# A minibinder interface on methionine--tRNA ligase

The binder covers a patch of loops and strands on methionine--tRNA ligase, where exposed leucine and phenylalanine side chains lie among basic, acidic and other polar groups. It is a helical minibinder of 82 residues that meets this surface mainly through helices 2 and 3.

Target sequence: MPEEYISIDEFMKVDLRIGYVKEAERIPGSNKLIKLIVDLGELGERQLVAGLGLWYSPEDLKNKYIVVVANLKPKKFRGYISQGMLLAADNEDGVPVLLTVEKPVKPGSKVR

Starting binder: SEAYVLRRLRRVLERALGRPAAPLVLAAAERYFRRHDGRYFAQNPGLTDAQIEDILEDFVEFFAWPYLDNDSPLARALRRAQ

Here is the predicted structure of the unmutated complex.
Amino acid sequence: MPEEYISIDEFMKVDLRIGYVKEAERIPGSNKLIKLIVDLGELGERQLVAGLGLWYSPEDLKNKYIVVVANLKPKKFRGYISQGMLLAADNEDGVPVLLTVEKPVKPGSKVR
Amino acid sequence: SEAYVLRRLRRVLERALGRPAAPLVLAAAERYFRRHDGRYFAQNPGLTDAQIEDILEDFVEFFAWPYLDNDSPLARALRRAQ
Repeated sequence: MPEEYISIDEFMKVDLRIGYVKEAERIPGSNKLIKLIVDLGELGERQLVAGLGLWYSPEDLKNKYIVVVANLKPKKFRGYISQGMLLAADNEDGVPVLLTVEKPVKPGSKVR
Repeated sequence: SEAYVLRRLRRVLERALGRPAAPLVLAAAERYFRRHDGRYFAQNPGLTDAQIEDILEDFVEFFAWPYLDNDSPLARALRRAQ
């Protein structure tokens, strides 16, 4: 049971989009941070910084469809600006498993 | 050891905050850490002190983002606890 309910209007404030990971590389000097270049269609390409590097290599992340929170305030990590946040669910071992789409959709597609 | 890593986590967190962490903030950080990065440390006992410090610095930066650098009710509550 959820702790508290939210309204549909509150949910609609979060801009969720499908992104396609075009490039991925480790941030120099970091064991945890990976920089992603994500195609968000009409929103353009965006740089994201994800804390996935303990579990994923850049090659594991390239060419994947992901779910992105597109309306977060930008934040800088180790000098790199992150323009969104990808979504993942933790499995039984505490490994973040990426959320994606069952079948390909156009990058930038709205998630509702 | 877990105790050693958690002691270093506290130091890294307090360095980032610029002051001692409130008990509620420390407890939240430790709970989140145990569920995520802490599992990695348990599975990789051969990490050097430098690697531990690096991972903890990034953990604190990622943990602090949703709680200290935004206007959510939870972030406001955690900042007030500091």

Every structure and binding outcome here comes from computational prediction, not measurement. Each step makes one or more substitutions in the incumbent, the best design so far, and is judged against it.

## Helices 2 and 3 across the patch

Step 1 is Y40L, in helix 2, where binder Tyr40 rests against target Leu54. The substitution is likely a setback. The variant cannot be placed reliably on the target, so its contacts are unknown, but leucine may lack the reach or flat face of the ring.

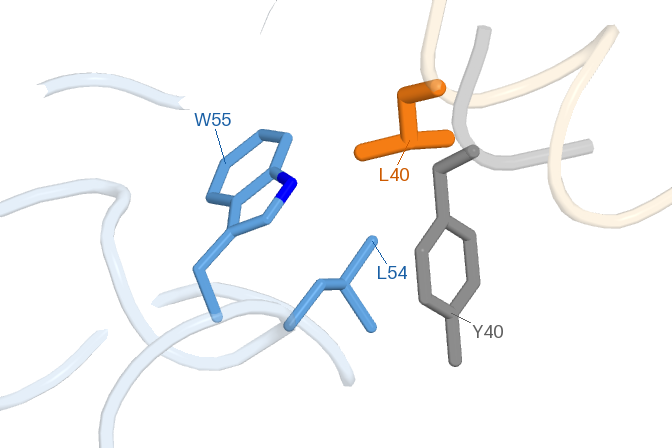
Y40L beside target Leu54 and Trp55, with the old side chain gray, the new one orange and target residues blue. Only one of the repeated predictions is pictured each time, with dashes for its possible hydrogen bonds; the discussion ignores those that don't recur across predictions.

Step 2 pairs D37L with R39P in helix 2. Binder Asp37 forms a salt bridge with target Lys32 and touches target Leu54, while binder Arg39 hydrogen-bonds to the backbone of target Glu92 and lies against target Asp93. The variant is predicted to bind worse, and no dependable complex emerges. Losing a charge pair or putting proline in a helix could each be responsible.

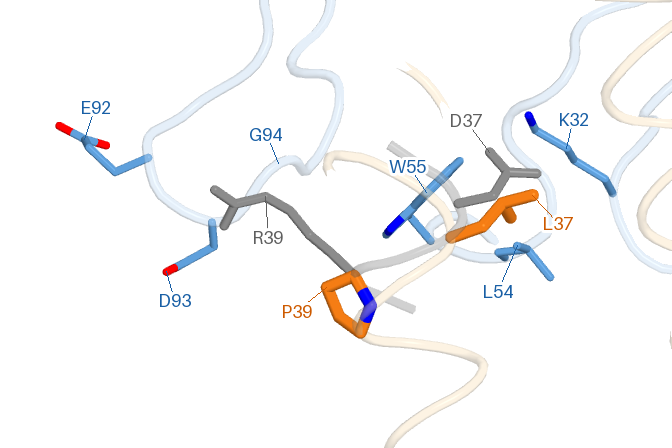
D37L and R39P with target Lys32, Leu54, Glu92 and Asp93.

Step 3 is W65F, in helix 3, where binder Trp65 lies against target Lys75 and Phe77. Carrying it, the binder is essentially unchanged in predicted binding, and the incumbent stays. Phenylalanine only grazes target Lys75, which suggests that the larger ring's contacts add little in this design.

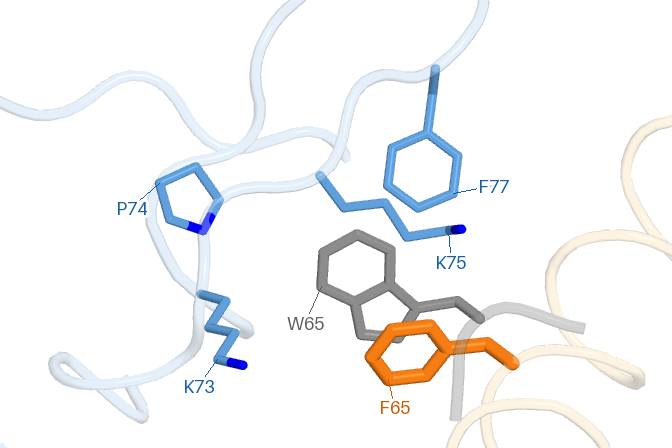
W65F near target Lys75 and Phe77.

Step 4, I55M, changes a helix 3 isoleucine nestled against target Asn31 and Leu54. Modelled engagement of the target wanes. The variant has no well-defined placement; flexible methionine may fill this spot less neatly than a compact, branched side chain.

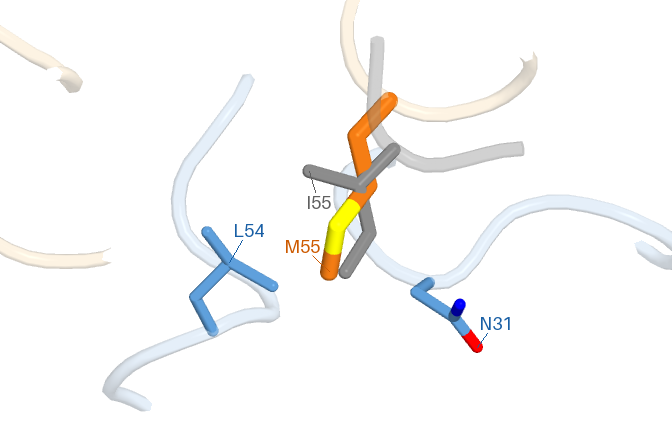
I55M beside target Asn31 and Leu54.

Step 5, E61D, shortens a helix 3 glutamate that pairs with target Lys75 and touches target Phe77. This probably makes no real difference to predicted affinity, and it is not kept. Aspartate makes both contacts, so either length of acid appears to serve.

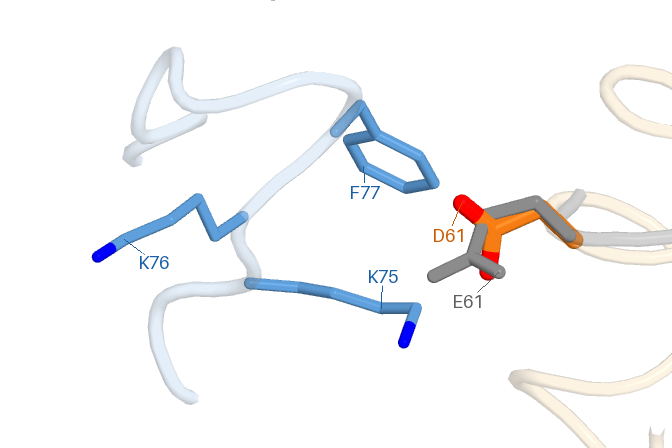
E61D with target Lys75, Lys76 and Phe77.

Step 6, Y40I, again replaces the tyrosine lying on target Leu54. It is likely a setback, and the model settles on no trustworthy arrangement. With leucine also falling short, aliphatic bulk seems a poor stand-in for tyrosine.

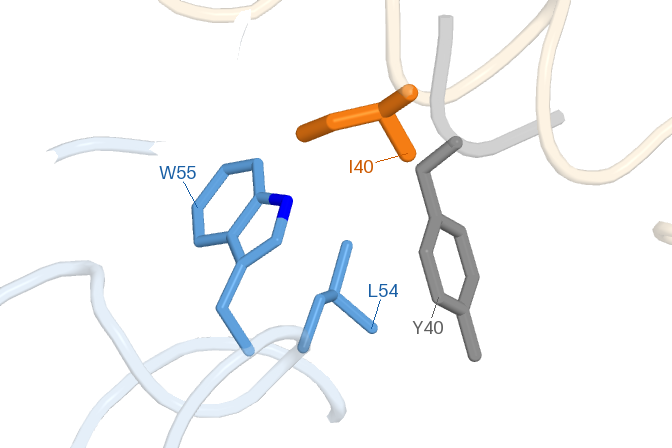
Y40I beside target Leu54 and Trp55.

Step 7, I55E, puts an acid where binder Ile55 meets target Asn31 and Leu54. The variant is expected to bind worse. Its contacts are unresolved, but pressing a carboxylate against leucine would strip water from the charge with little compensation.

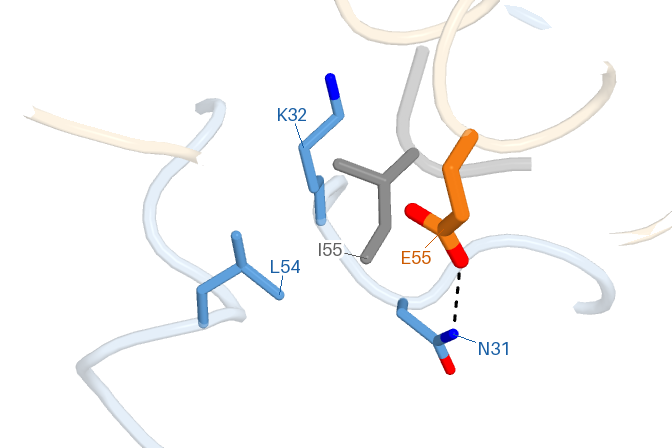
I55E near target Asn31, Lys32 and Leu54.

Step 8 combines R39Q and E61I, replacing the arginine at target Glu92 and Asp93 and the glutamate at target Lys75 and Phe77. Carrying both, the binder is impaired in predicted binding and has no clear docking position. Each substitution removes a charge complementary to the nearby surface, so either could matter.

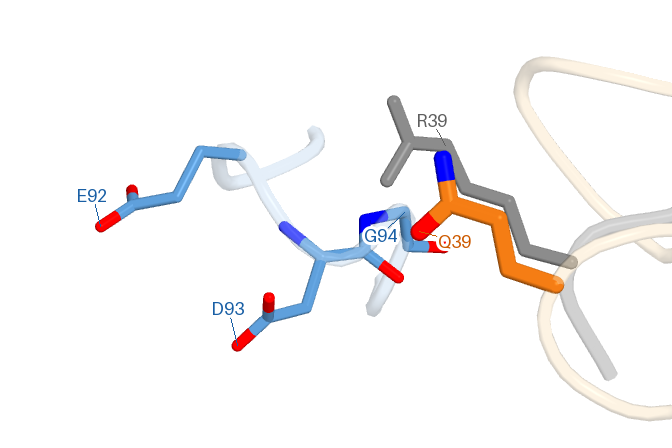
R39Q with target Glu92, Asp93 and Gly94.

Step 9 makes R39Q at the same acidic target loop, together with Q51N in helix 3, where binder Gln51 only brushes target Asn31. Computed engagement weakens, leaving no reliable contacts to inspect. Loss of binder Arg39 is common to three weaker variants and is a plausible cause, though none isolates it.

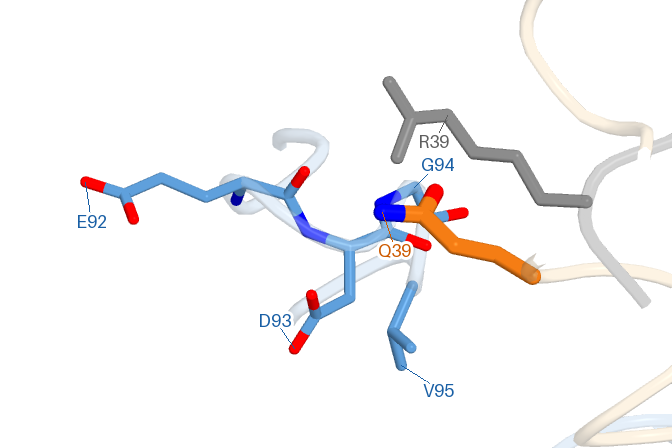
R39Q near target Glu92, Asp93, Gly94 and Val95, with the variant laid onto the earlier design's pose.

## Around target Asn31, Leu54 and Phe77

Step 10 joins D54N and D69T. Binder Asp54, in helix 3, hydrogen-bonds to target Asn31 and forms a salt bridge with target Arg78; binder Asp69, in a loop, pairs with target Lys75. The prediction reads as a probable gain in affinity, and this variant replaces the starting design as incumbent.

Binder Asn54 keeps the bonds to the side chain and backbone of target Asn31 and adds one to the backbone of target Gly29, plausibly because an amide can donate hydrogen bonds as well as accept them. Target Arg78 gains a salt bridge with binder Glu57 and packing from binder Asp58, while binder Thr69 makes no lasting contact. The credit cannot be divided between the two substitutions.

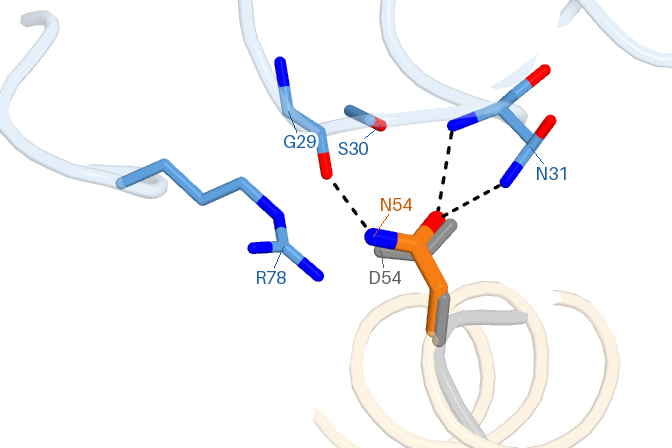
D54N among target Gly29, Ser30, Asn31 and Arg78.

Step 11 makes Y40Q and I55V. Both old residues touch target Leu54, and the isoleucine also meets target Asn31. The pair is likely a major setback. No credible complex results, perhaps because both substitutions thin the hydrophobic cover over that leucine.

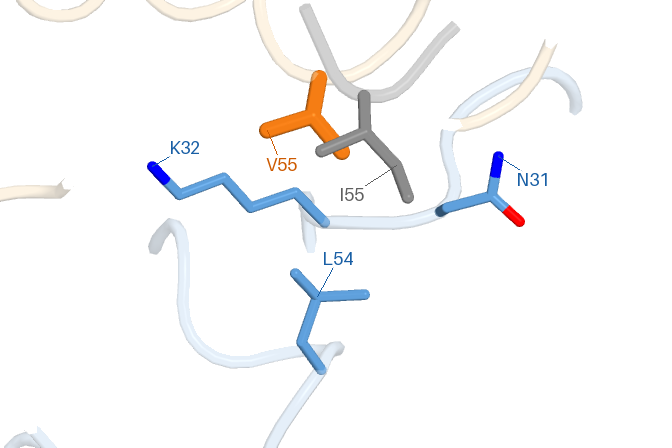
I55V near target Asn31, Lys32 and Leu54.

Step 12, F62R, replaces a helix 3 ring seated among target Leu33, Val49, Ala50, Gly51 and Phe77. The variant is predicted to bind far worse. Its position is uncertain, but this nonpolar hollow presumably offers little to a charged guanidinium group.

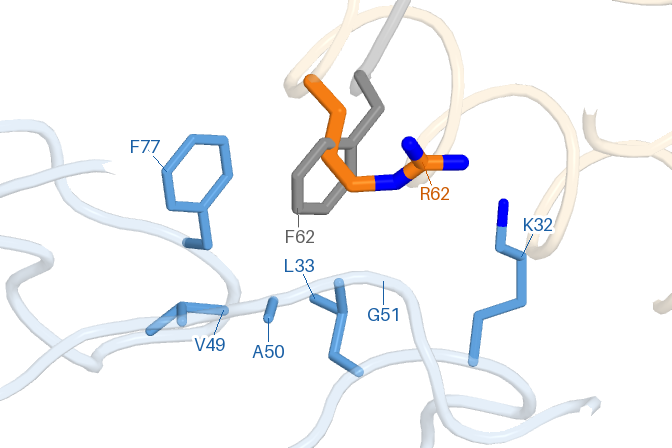
F62R among target Leu33, Val49, Ala50, Gly51 and Phe77.

Step 13, P66Q, changes a helix 3 proline that has no persistent contact with the target. Carrying it, the binder is greatly improved in predicted binding and becomes the incumbent. The glutamine makes no stable contact either, but binder Trp65 now reaches target Met85, and binder Phe62 trades target Ala50 for target Lys32. Proline lacks the backbone NH that helical hydrogen bonding uses, so replacing it may regularize the helix and seat these rings better.

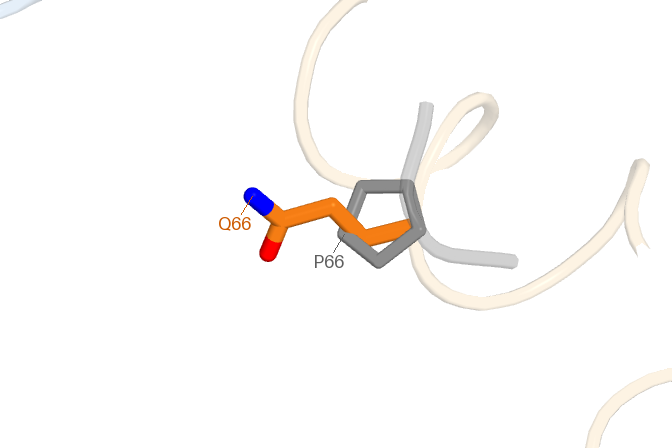
P66Q, with no target residue close enough to be drawn.

Step 14, I55W, enlarges the side chain against target Asn31 and Leu54. Modelled engagement falls sharply. Tryptophan keeps both contacts and adds target Lys32, and some others appear elsewhere. However, binder Asn54 loses its hydrogen bonds to target Asn31, and binder Arg39 loses its bond to target Glu92. The bulky ring probably shifts the binder out of its polar register.

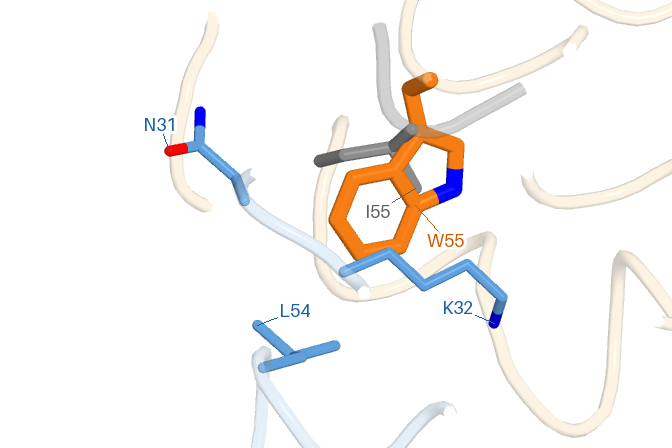
I55W beside target Asn31, Lys32 and Leu54.

Step 15, N54H, replaces the asparagine that hydrogen-bonds to target Gly29 and Asn31 and, through its own backbone, to target Arg78. A large loss in affinity is expected. The variant finds no convincing fit, possibly because an imidazole ring cannot reproduce the smaller amide's bonding geometry.

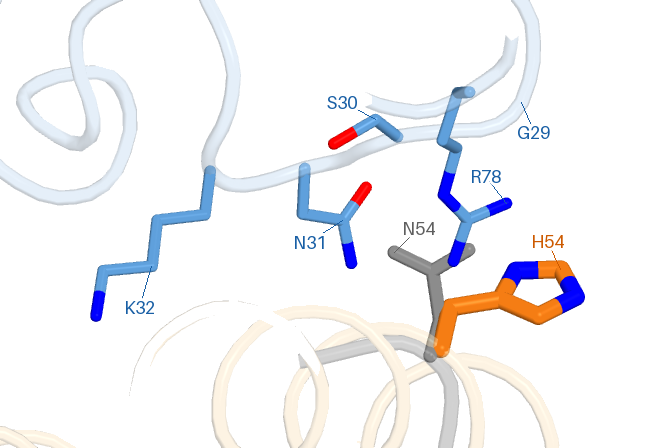
N54H among target Gly29, Ser30, Asn31 and Arg78.

## Helix 3 from target Lys32 to Met85

Step 16, F59T, replaces a helix 3 phenylalanine that scarcely reaches target Lys32. It is likely an improvement and is carried into the incumbent. Binder Thr59 hydrogen-bonds to that lysine, whose amine probably suits a hydroxyl better than a loosely placed ring. The gain comes although binder His36 loses its hydrogen bond to target Asp90, binder Ile55 leaves target Asn31, and binder Phe62 leaves target Lys32.

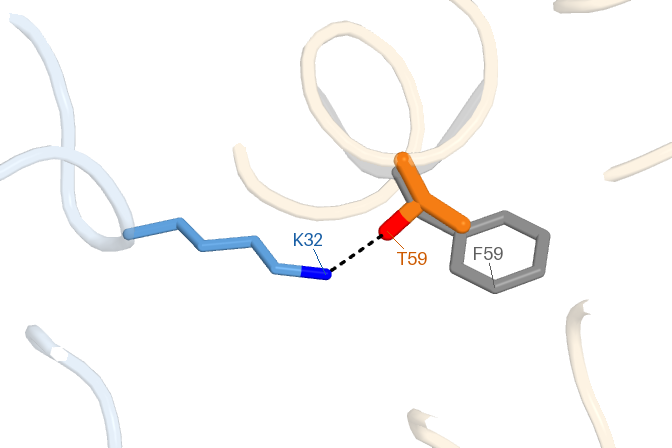
F59T beside target Lys32.

Step 17, F62M, alters the ring now lying against target Leu33, Gly51 and Phe77. The variant is computed to bind worse. Methionine keeps the latter two contacts but misses the leucine, and binder Asn54 stops packing against target Asn31. The hollow seems to reward the ring's breadth as well as its hydrophobicity.

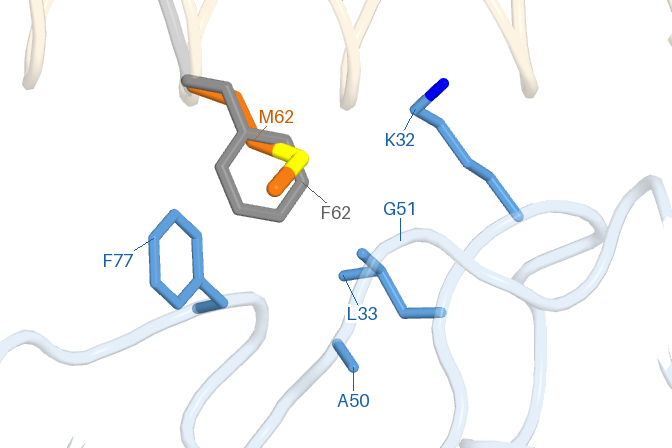
F62M with target Leu33, Gly51 and Phe77.

Step 18, W65I, replaces a tryptophan that by now spans target Leu72, Lys75, Phe77 and Met85. With isoleucine, the binder is severely impaired in predicted binding. The new side chain reaches only target Lys75 and Phe77, and binder Glu61 no longer packs against that lysine. Phenylalanine is tolerated in step 3, so either an aromatic ring is what counts or the position matters more once its contacts have widened.

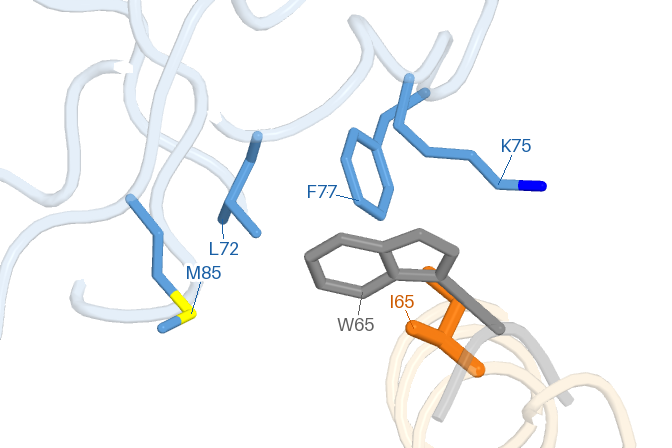
W65I among target Leu72, Lys75, Phe77 and Met85.

Step 19, T59S, removes a methyl group from the threonine bonded to target Lys32. Predicted engagement wanes. Serine keeps the hydrogen bond and binder Ile55 regains target Asn31, so the contacts do not explain the decline.

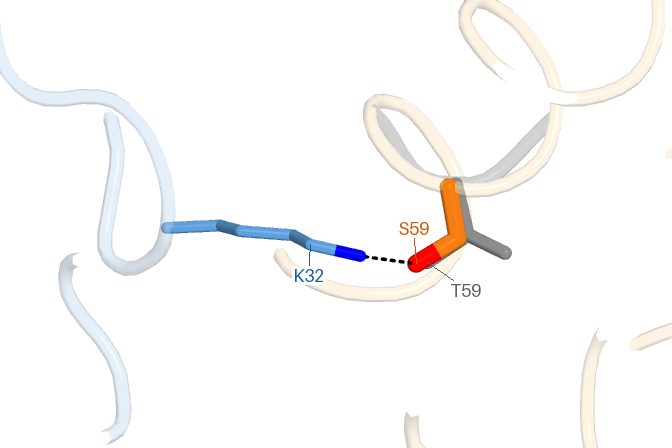
T59S beside target Lys32.

## The interface as a whole

The best design is the incumbent from step 16, carrying D54N, F59T, P66Q and D69T. It is predicted to bind far better than the start, with a confidently modelled interface.

Final binder: SEAYVLRRLRRVLERALGRPAAPLVLAAAERYFRRHDGRYFAQNPGLTDAQIENILEDTVEFFAWQYLTNDSPLARALRRAQ

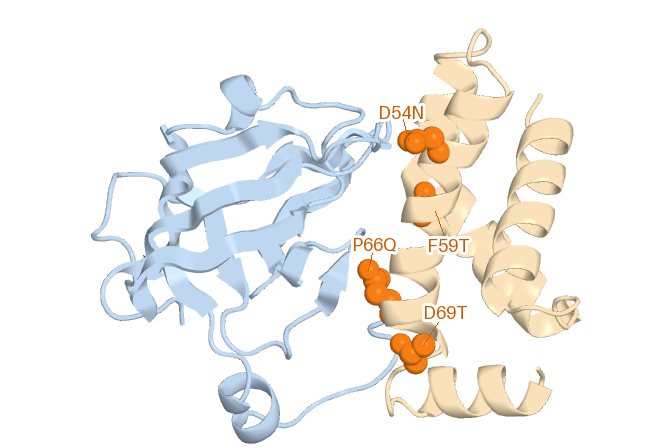
The whole final complex, with the target pale blue, the binder pale orange and side chains that differ from the start as orange spheres.

The predictions favor a hydrophobic core of well-matched shapes: binder Phe62 on target Leu33, Gly51 and Phe77, binder Trp65 across target Leu72, Lys75, Phe77 and Met85, and binder Tyr40 and Ile55 over target Leu54. Beside it they favor compact, neutral polar groups, with binder Asn54 bonding to target Gly29 and Asn31, and binder Thr59 to target Lys32.

Complementary charges surround the core in the preferred model. Binder Asp37 pairs with target Lys32, binder Glu57 and Asp58 with target Arg78, and an acid at binder position 61 with target Lys75, while binder Arg39 lies along the target's acidic loop. The individual worth of these charges is not isolated.

On the binder, the predictions disfavor charge or methionine at positions 55 and 62, aliphatic replacements for the rings at 40 and 65, bulky rings at 54 and 55, and serine or phenylalanine in place of Thr59. They also disfavor proline at 66, where a residue with no steady hold on the target appears to shape how its neighbors meet it.